# Minibinder design against bacterial UDP-glucose 4-epimerase

Target, bacterial UDP-glucose 4-epimerase: MASRGSVIPLWIDQIKSGKPITITDPNMTRFMMTLDDAVDLVLYAFEHGVNGDLFVQKAPAATLEVLAESLKELYRTDTEVKVIGTRHGEKLYETLVTREEMFRSEDMGEYFRVPADARDLNYDKFFVEGQEDISKVEDYHSHNTHRLDKEEMKQLLLKLPEVREDVLK

Starting binder: QSESELEREAYELIQEAQKITLNHDRVIKIIKELIKFLKKEKDPKSKKYIKKLKKLLKRIMGDGGFDVDADDSED

Predicted structure:
């Protein structure tokens, strides 16, 4: 868990040290959430959910290529981007909601709600149609969500205090 | 606590909060951590969020249990 969140601090350290930015795969994606998004999710979940419900933000994602180029532009560096390849067990994208959870989920606009008790949804509808519908339901993951472009990514990066302090000095 | 260590802790909290199961004890912990990091940000929105989170925490914990700011010490 902690190791998946360390790319941005690692790349900032590499930039400050004058080293190439190392990427595993430029097409790998990761979800991009802010502290504000986490707060909004908590507030929303308590307003609309019951004990045992799972709430999931529909978060945007970026490729590592876009993330690295956005960071380079903010830091005004032309350092090399070095592709080092994926390690054993490393995922190209993050799965946030499994296909089974998505099948039971309620789309609430900006959020998914996965109830603890499937009867809270129109269960008979999902069960009757579910054999074919579940075959067409996908995981919710960082490859199949809204993709940030470079300008959007730079705006999110500026919400990080370290980036803002470094860039605005 | 260094700035880069604090950034890593905030990032890990955000990763943990990408999805949330409404469970009384787990959510109280997450709310308290969110308030902690919001207090350290230099964003005007943080005051509004802290107020909303403290109100929510008071509701979850009941009238006699809200003590998030009782010892407002620096981390």
């Amino acid at each position: 868990m902690a190791s998946r969140g360390s790319v941005i601090p690692l790349w900032i350290d590499q930039i400050k040290s004058g080293k190439p930015i190392t990427i595993t795969d430029p097409n790998m994606t990761r979800f991009m959430m802010t502290l504000d998004d986490a707060v909004d999710l908590v507030l929303y979940a308590f307003e609309h959910g019951v004990n045992g419900d799972l709430f999931v933000q529909k978060a945007p994602a970026a490729t590592l290529e876009v993330l690295a180029e956005s960071l380079k532009e903010l830091y005004r560096t032309d350092t090399e981007v070095k592709v080092i390849g994926t390690r054993h067990g490393e995922k190209l994208y993050e799965t946030l909601v499994t296909r089974e959870e998505m099948f039971r989920s309620e789309d609430m606009g900006e959020y998914f709600r996965v109830p603890a008790d499937a009867r809270d949804l129109n269960y008979d509808k999902f069960f009757v149609e579910g054999q074919e519908d579940i075959s067409k339901v996908e995981d919710y993951h960082s490859h199949n969500t809204h993709r940030l472009d470079k300008e959007e990514m730079k705006q999110l990066l500026l919400k990080l205090p370290e980036v803002r302090e470094d860039v605005l000095k | 606590q260094s700035e880069s260590e604090l950034e890593r802790e905030a990032y890990e909290l955000i990763q943990e909060a990408q999805k949330i199961t409404l469970n009384h004890d787990r959510v109280i912990k997450i709310i308290k951590e969110l308030i902690k990091f919001l207090k350290k940000e230099k964003d005007p929105k943080s005051k509004k969020y802290i107020k909303k989170l403290k109100k929510l925490l008071k509701r979850i914990m009941g009238d006699g249990g809200f003590d998030v700011d009782a010892d407002d010490s620096e981390d």

All structures and binding outcomes here are computational estimates, and none has been measured.

1. The I20V+F37N+L38I variant is predicted to bind far less tightly than the incumbent, which is the starting design. Val20, on the binder's strand, still meets target Leu41 and pairs with the backbone of target Phe55. In binder helix 2, Asn37 leans more on target Leu35, and Ile38 stays against target Leu35 and Val39. The contacts do not explain the drop.

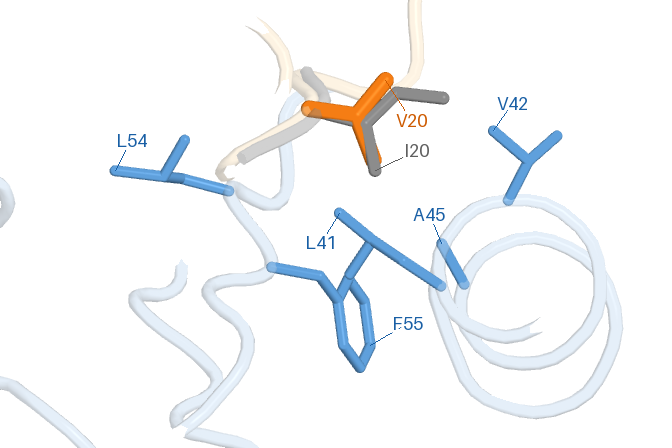
I20V beside target Leu41, Val42 and Phe55, with the old side chain gray, the new one orange and target residues blue. These views use one predicted model apiece and draw its polar contacts as dashes; the text goes by what most predictions agree on, which may be fewer bonds.

2. Y11M+I14L+L22F seems to diminish predicted affinity. In binder helix 1, Met11 loses tyrosine's contact with target Gly5, and Leu14 trades a snug seat on target Met33, Thr34 and Leu35 for glancing contacts. On the binder's strand, Phe22 keeps its backbone hydrogen bonds but exchanges target Phe55 for Asn51. Binder Leu34 also leaves target Ala38 and Val39, so poorer packing is a plausible cause.

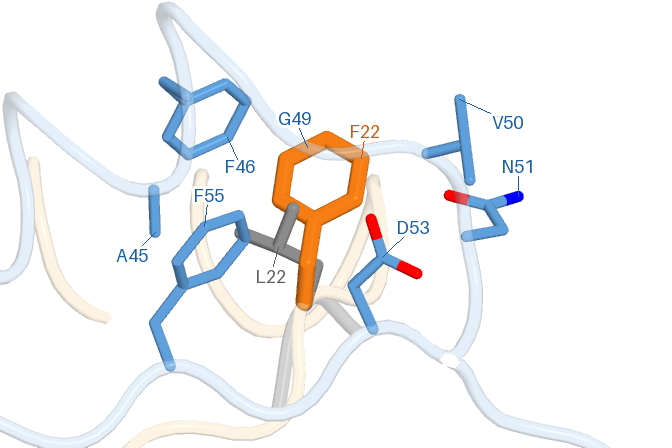
L22F among target Ala45, Phe46, Asn51 and Phe55.

3. With E7R+L22I+L34V+L38Q, binding is expected to fall sharply relative to the incumbent. The variant cannot be placed reliably, so its contacts are unknown. In the incumbent, binder Leu22 lies against target Ala45, Phe46 and Phe55, while binder Leu34 and Leu38 cover target Leu35, Ala38 and Val39. Reshaping this nonpolar cover and adding a polar glutamine may disturb too much at once.

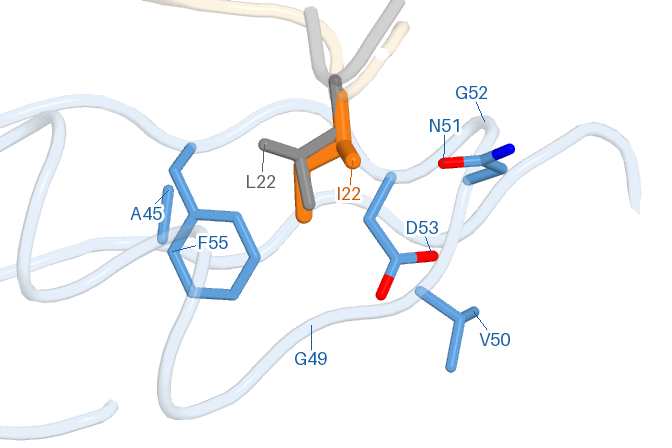
L22I with target Ala45, Val50 and Phe55.

4. E7N+L22D+I30V+K52R leaves the modelled hold on the target much looser than the incumbent's. Again no dependable bound structure emerges. Binder Asp22 is a natural suspect, since it brings a charge to a hydrophobic site, but its effect cannot be separated from the replacement in each helix.

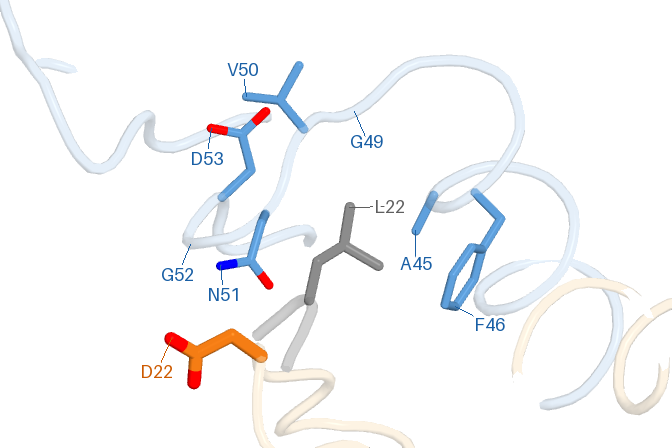
L22D laid onto the incumbent's pose, near target Ala45, Phe46 and Asp53.

5. Introducing T21V+F37L+E41D keeps predicted affinity about level, and the incumbent stays. Val21 on the binder's strand settles against target Gly52 and Leu54, which threonine only grazes. In binder helix 2, Leu37 closes on target Leu35 while the shorter Asp41 withdraws from it. These shifts may offset one another.

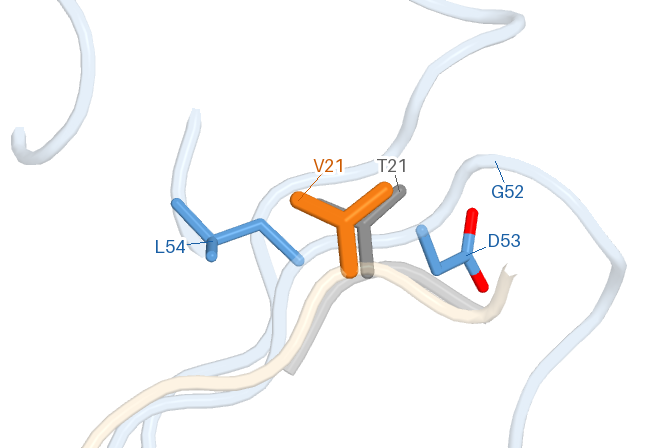
T21V beside target Gly52, Asp53 and Leu54.

6. For N23Q+L34I+E41S+L56Q, the computed verdict is a large loss. Binder Ile34 only brushes target Val39 and Val42, whereas leucine rests firmly on target Ala38 and Val39. Binder Ser41 and Leu38 both lose target Leu35, and binder Tyr49 loses its hydrogen bond to target Asp40. Both new glutamines retain their predecessors' contacts, which suggests that helix 2 is the main problem.

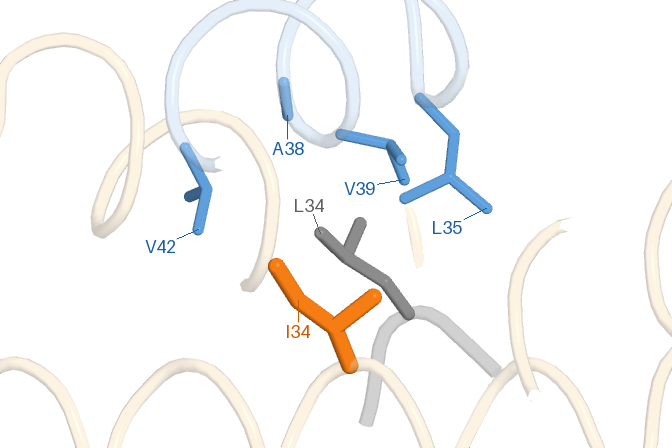
L34I near target Leu35, Ala38, Val39 and Val42.

7. The K45R variant is predicted to bind less tightly than the incumbent. In binder helix 3, Arg45 turns a faint contact with target Asp36 into a salt bridge and hydrogen-bonds to the backbone of target Lys159. Among other shifts, however, binder Ile14 loses target Met33 and Thr34. The new polar bonds may come at the expense of packing elsewhere.

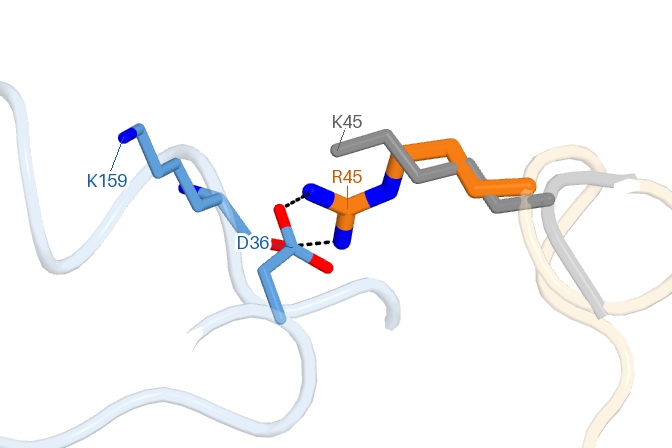
K45R with target Asp36 and Lys159, the old binder laid onto the new pose.

8. Y11M+A17V+Y49R appears to enhance predicted affinity, and the variant becomes the incumbent. Val17 in binder helix 1 nestles against target Ala38, Leu41 and Val42, where alanine hardly reaches the surface. Arg49 in binder helix 3 forms salt bridges with target Asp36 and Asp40, replacing tyrosine's hydrogen bond to the latter. Binder Lys19 also gains a salt bridge to target Glu101, while binder Met11 merely skims target Ile8. Better filling and charge pairing are both plausible contributors, though neither is isolated.

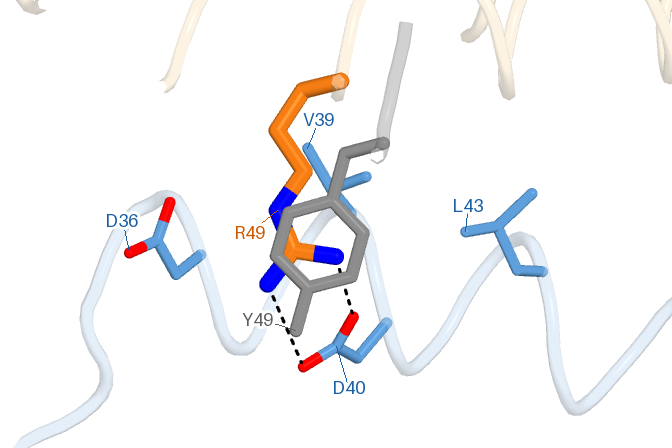
Y49R facing target Asp36, Val39, Asp40 and Leu43.

9. With V17L, binding is expected to decrease relative to the incumbent. Binder Leu17 keeps target Ala38 but loses Leu41 and Val42, and the salt bridge from binder Lys19 to target Glu101 disappears. As the only replacement, it suggests that compact valine fits this site better than the longer leucine.

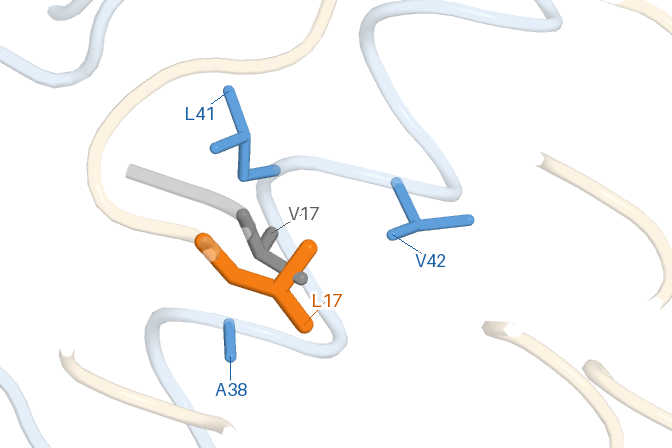
V17L beside target Ala38, Leu41 and Val42.

10. I14T+I20R+R49L leaves the predicted hold far looser than the incumbent's. There is no trustworthy bound arrangement, so only the old contacts offer clues. Binder Thr14 offers less nonpolar surface to target Met33 and Leu35, binder Arg20 puts a charge where isoleucine meets target Leu41, and binder Leu49 cannot form salt bridges with target Asp36 and Asp40. Any of these could be costly.

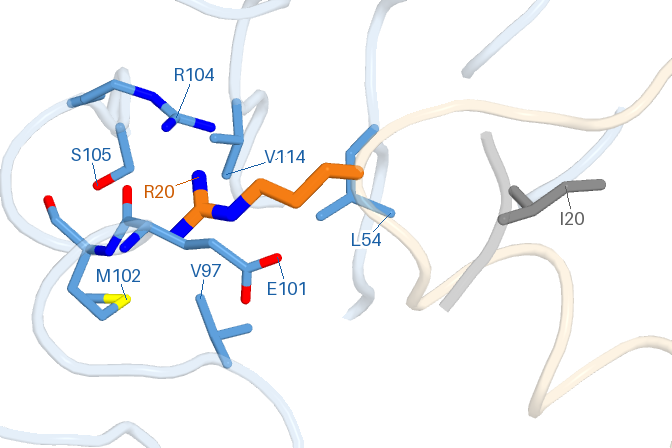
I20R laid onto the incumbent's pose, with target Leu54, Val97, Glu101 and Arg104.

11. Introducing E7F+L22F+L56I lowers computed affinity. Phe7 in binder helix 1 removes a like charge near target Glu162 and lies against target Ile8, Pro9 and Leu160. Binder Ile56 retains leucine's partners. Binder Phe22 gains target Phe46 but gives up Gly49 and Val50, and binder Leu38 loses target Leu35. As in trial 2, a rigid ring may fit position 22 poorly.

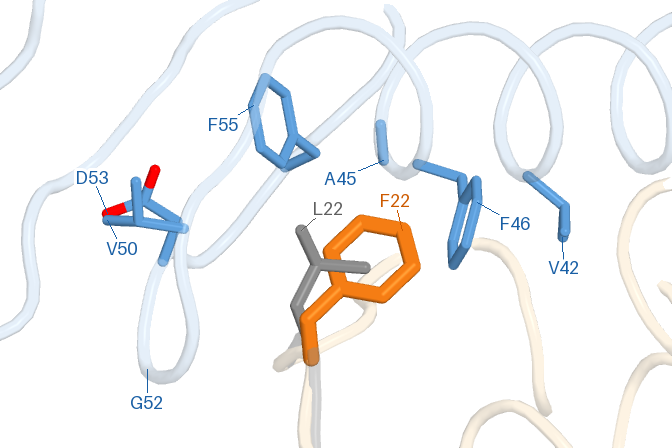
L22F near target Ala45, Phe46, Val50 and Phe55.

12. For E7D+L22Y+L38I, the predicted verdict is a loss. Binder Tyr22 adds contacts with target Phe46, Asn51 and Asp53, and binder Ile38 stays on target Leu35. Binder Asp7 hydrogen-bonds to the backbone of target Glu162 but remains near its negative charge. The contacts give no clear cause, although an aromatic residue at position 22 again accompanies a decline.

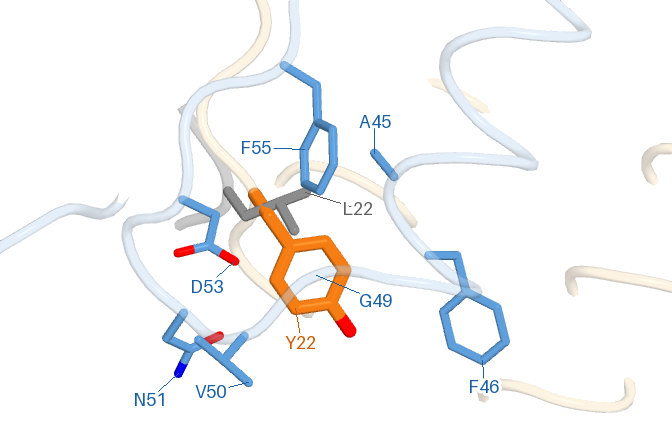
L22Y among target Phe46, Asn51, Asp53 and Phe55.

13. The E7R+R8V+I14M+L56D variant is predicted to bind far less tightly than the incumbent. Binder Arg7 gains a salt bridge with target Glu162, but binder Met14 loses target Met33, and Asp56 in binder helix 3 loses target Phe46. Binder Val17 and Lys19 also lose target Leu41 and Glu101, respectively. Lost packing and a charge against target Leu43 probably outweigh the new ion pair.

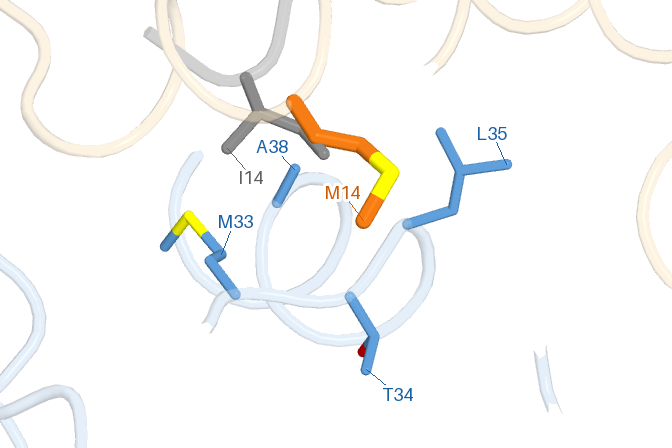
I14M beside target Met33, Thr34 and Leu35.

14. I20L seems to enhance modelled affinity and is carried into the incumbent. Binder Leu20 preserves the backbone pairing with target Phe55 while its side chain shifts from target Leu41 to Val42. Binder Thr21 and Leu38 lose contacts with target Gly52 and Leu35, respectively, so the benefit may reflect better shape fit rather than a broader interface.

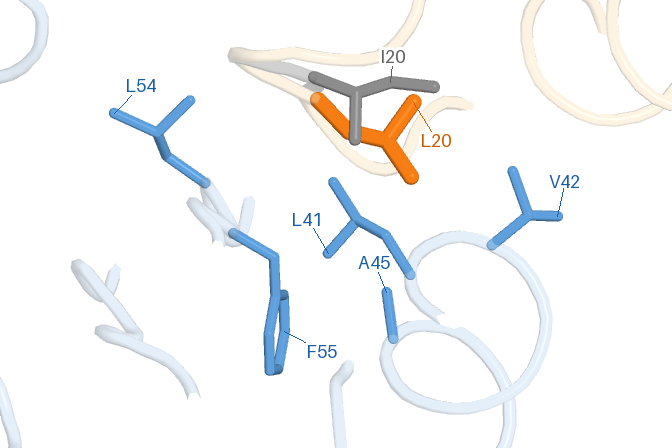
I20L with target Leu41, Val42 and Phe55.

15. With E7L+Q18K+K19R+L22M, binding is expected to increase, and the variant becomes the incumbent. In binder helix 1, Leu7 rests on target Pro9 and Leu160, where glutamate makes only fleeting contacts. Binder Lys18 keeps glutamine's packing, adding a salt bridge to target Glu94 and a hydrogen bond to the backbone of target Phe31. Arg19, in the adjoining binder loop, retains the bridge to target Glu101. Binder Met22 trades target Gly49 and Val50 for Phe46, Asn51 and Asp53, perhaps adapting more easily than a ring. No single replacement can take the credit.

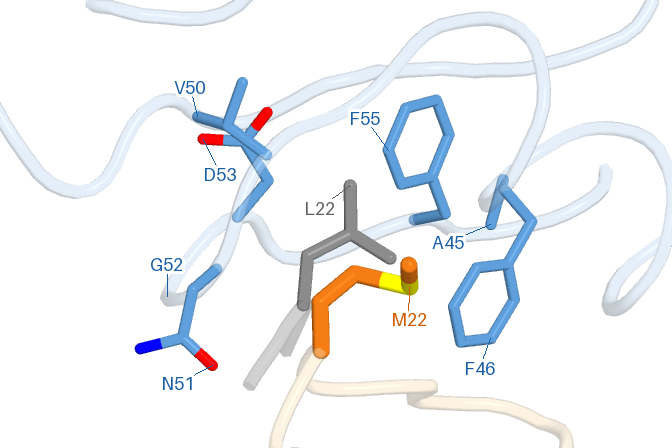
L22M among target Ala45, Phe46, Asn51, Asp53 and Phe55.

The best design overall is that of trial 15, predicted to bind far better than the start. It carries E7L+Y11M+A17V+Q18K+K19R+I20L+L22M+Y49R.

Final binder: QSESELLREAMELIQEVKRLTMNHDRVIKIIKELIKFLKKEKDPKSKKRIKKLKKLLKRIMGDGGFDVDADDSED

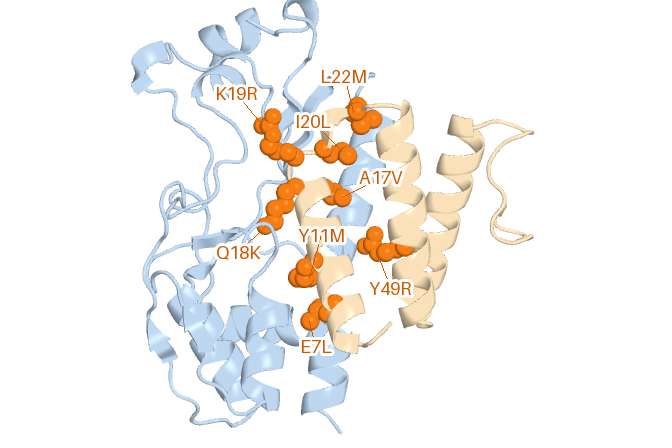
The final complex, with the target pale blue, the binder pale orange and side chains that differ from the start as orange spheres.

The predictions favor a binder that covers the nonpolar face of the target helix from Leu35 to Phe46 and pairs a strand with the backbone of target Gly52, Asp53 and Phe55. The clearest preferences, each tested alone, are valine over leucine at binder position 17 and leucine over isoleucine at 20. Combined replacements support leucine or methionine at 22 and keeping binder Ile14, Leu34, Leu38 and Leu56.

Around that core, the favored design has a nonpolar Leu7 and sets positive side chains against target acids: binder Lys18 with Glu94, Arg19 with Glu101, and Arg49 with Asp36 and Asp40. The predictions argue against aromatic rings at binder position 22 and against polar or charged residues at 14, 20, 22, 38 and 56, though these appear only in combinations. They also prefer lysine to arginine at binder position 45 in the starting design, a reminder that an added salt bridge need not improve predicted binding.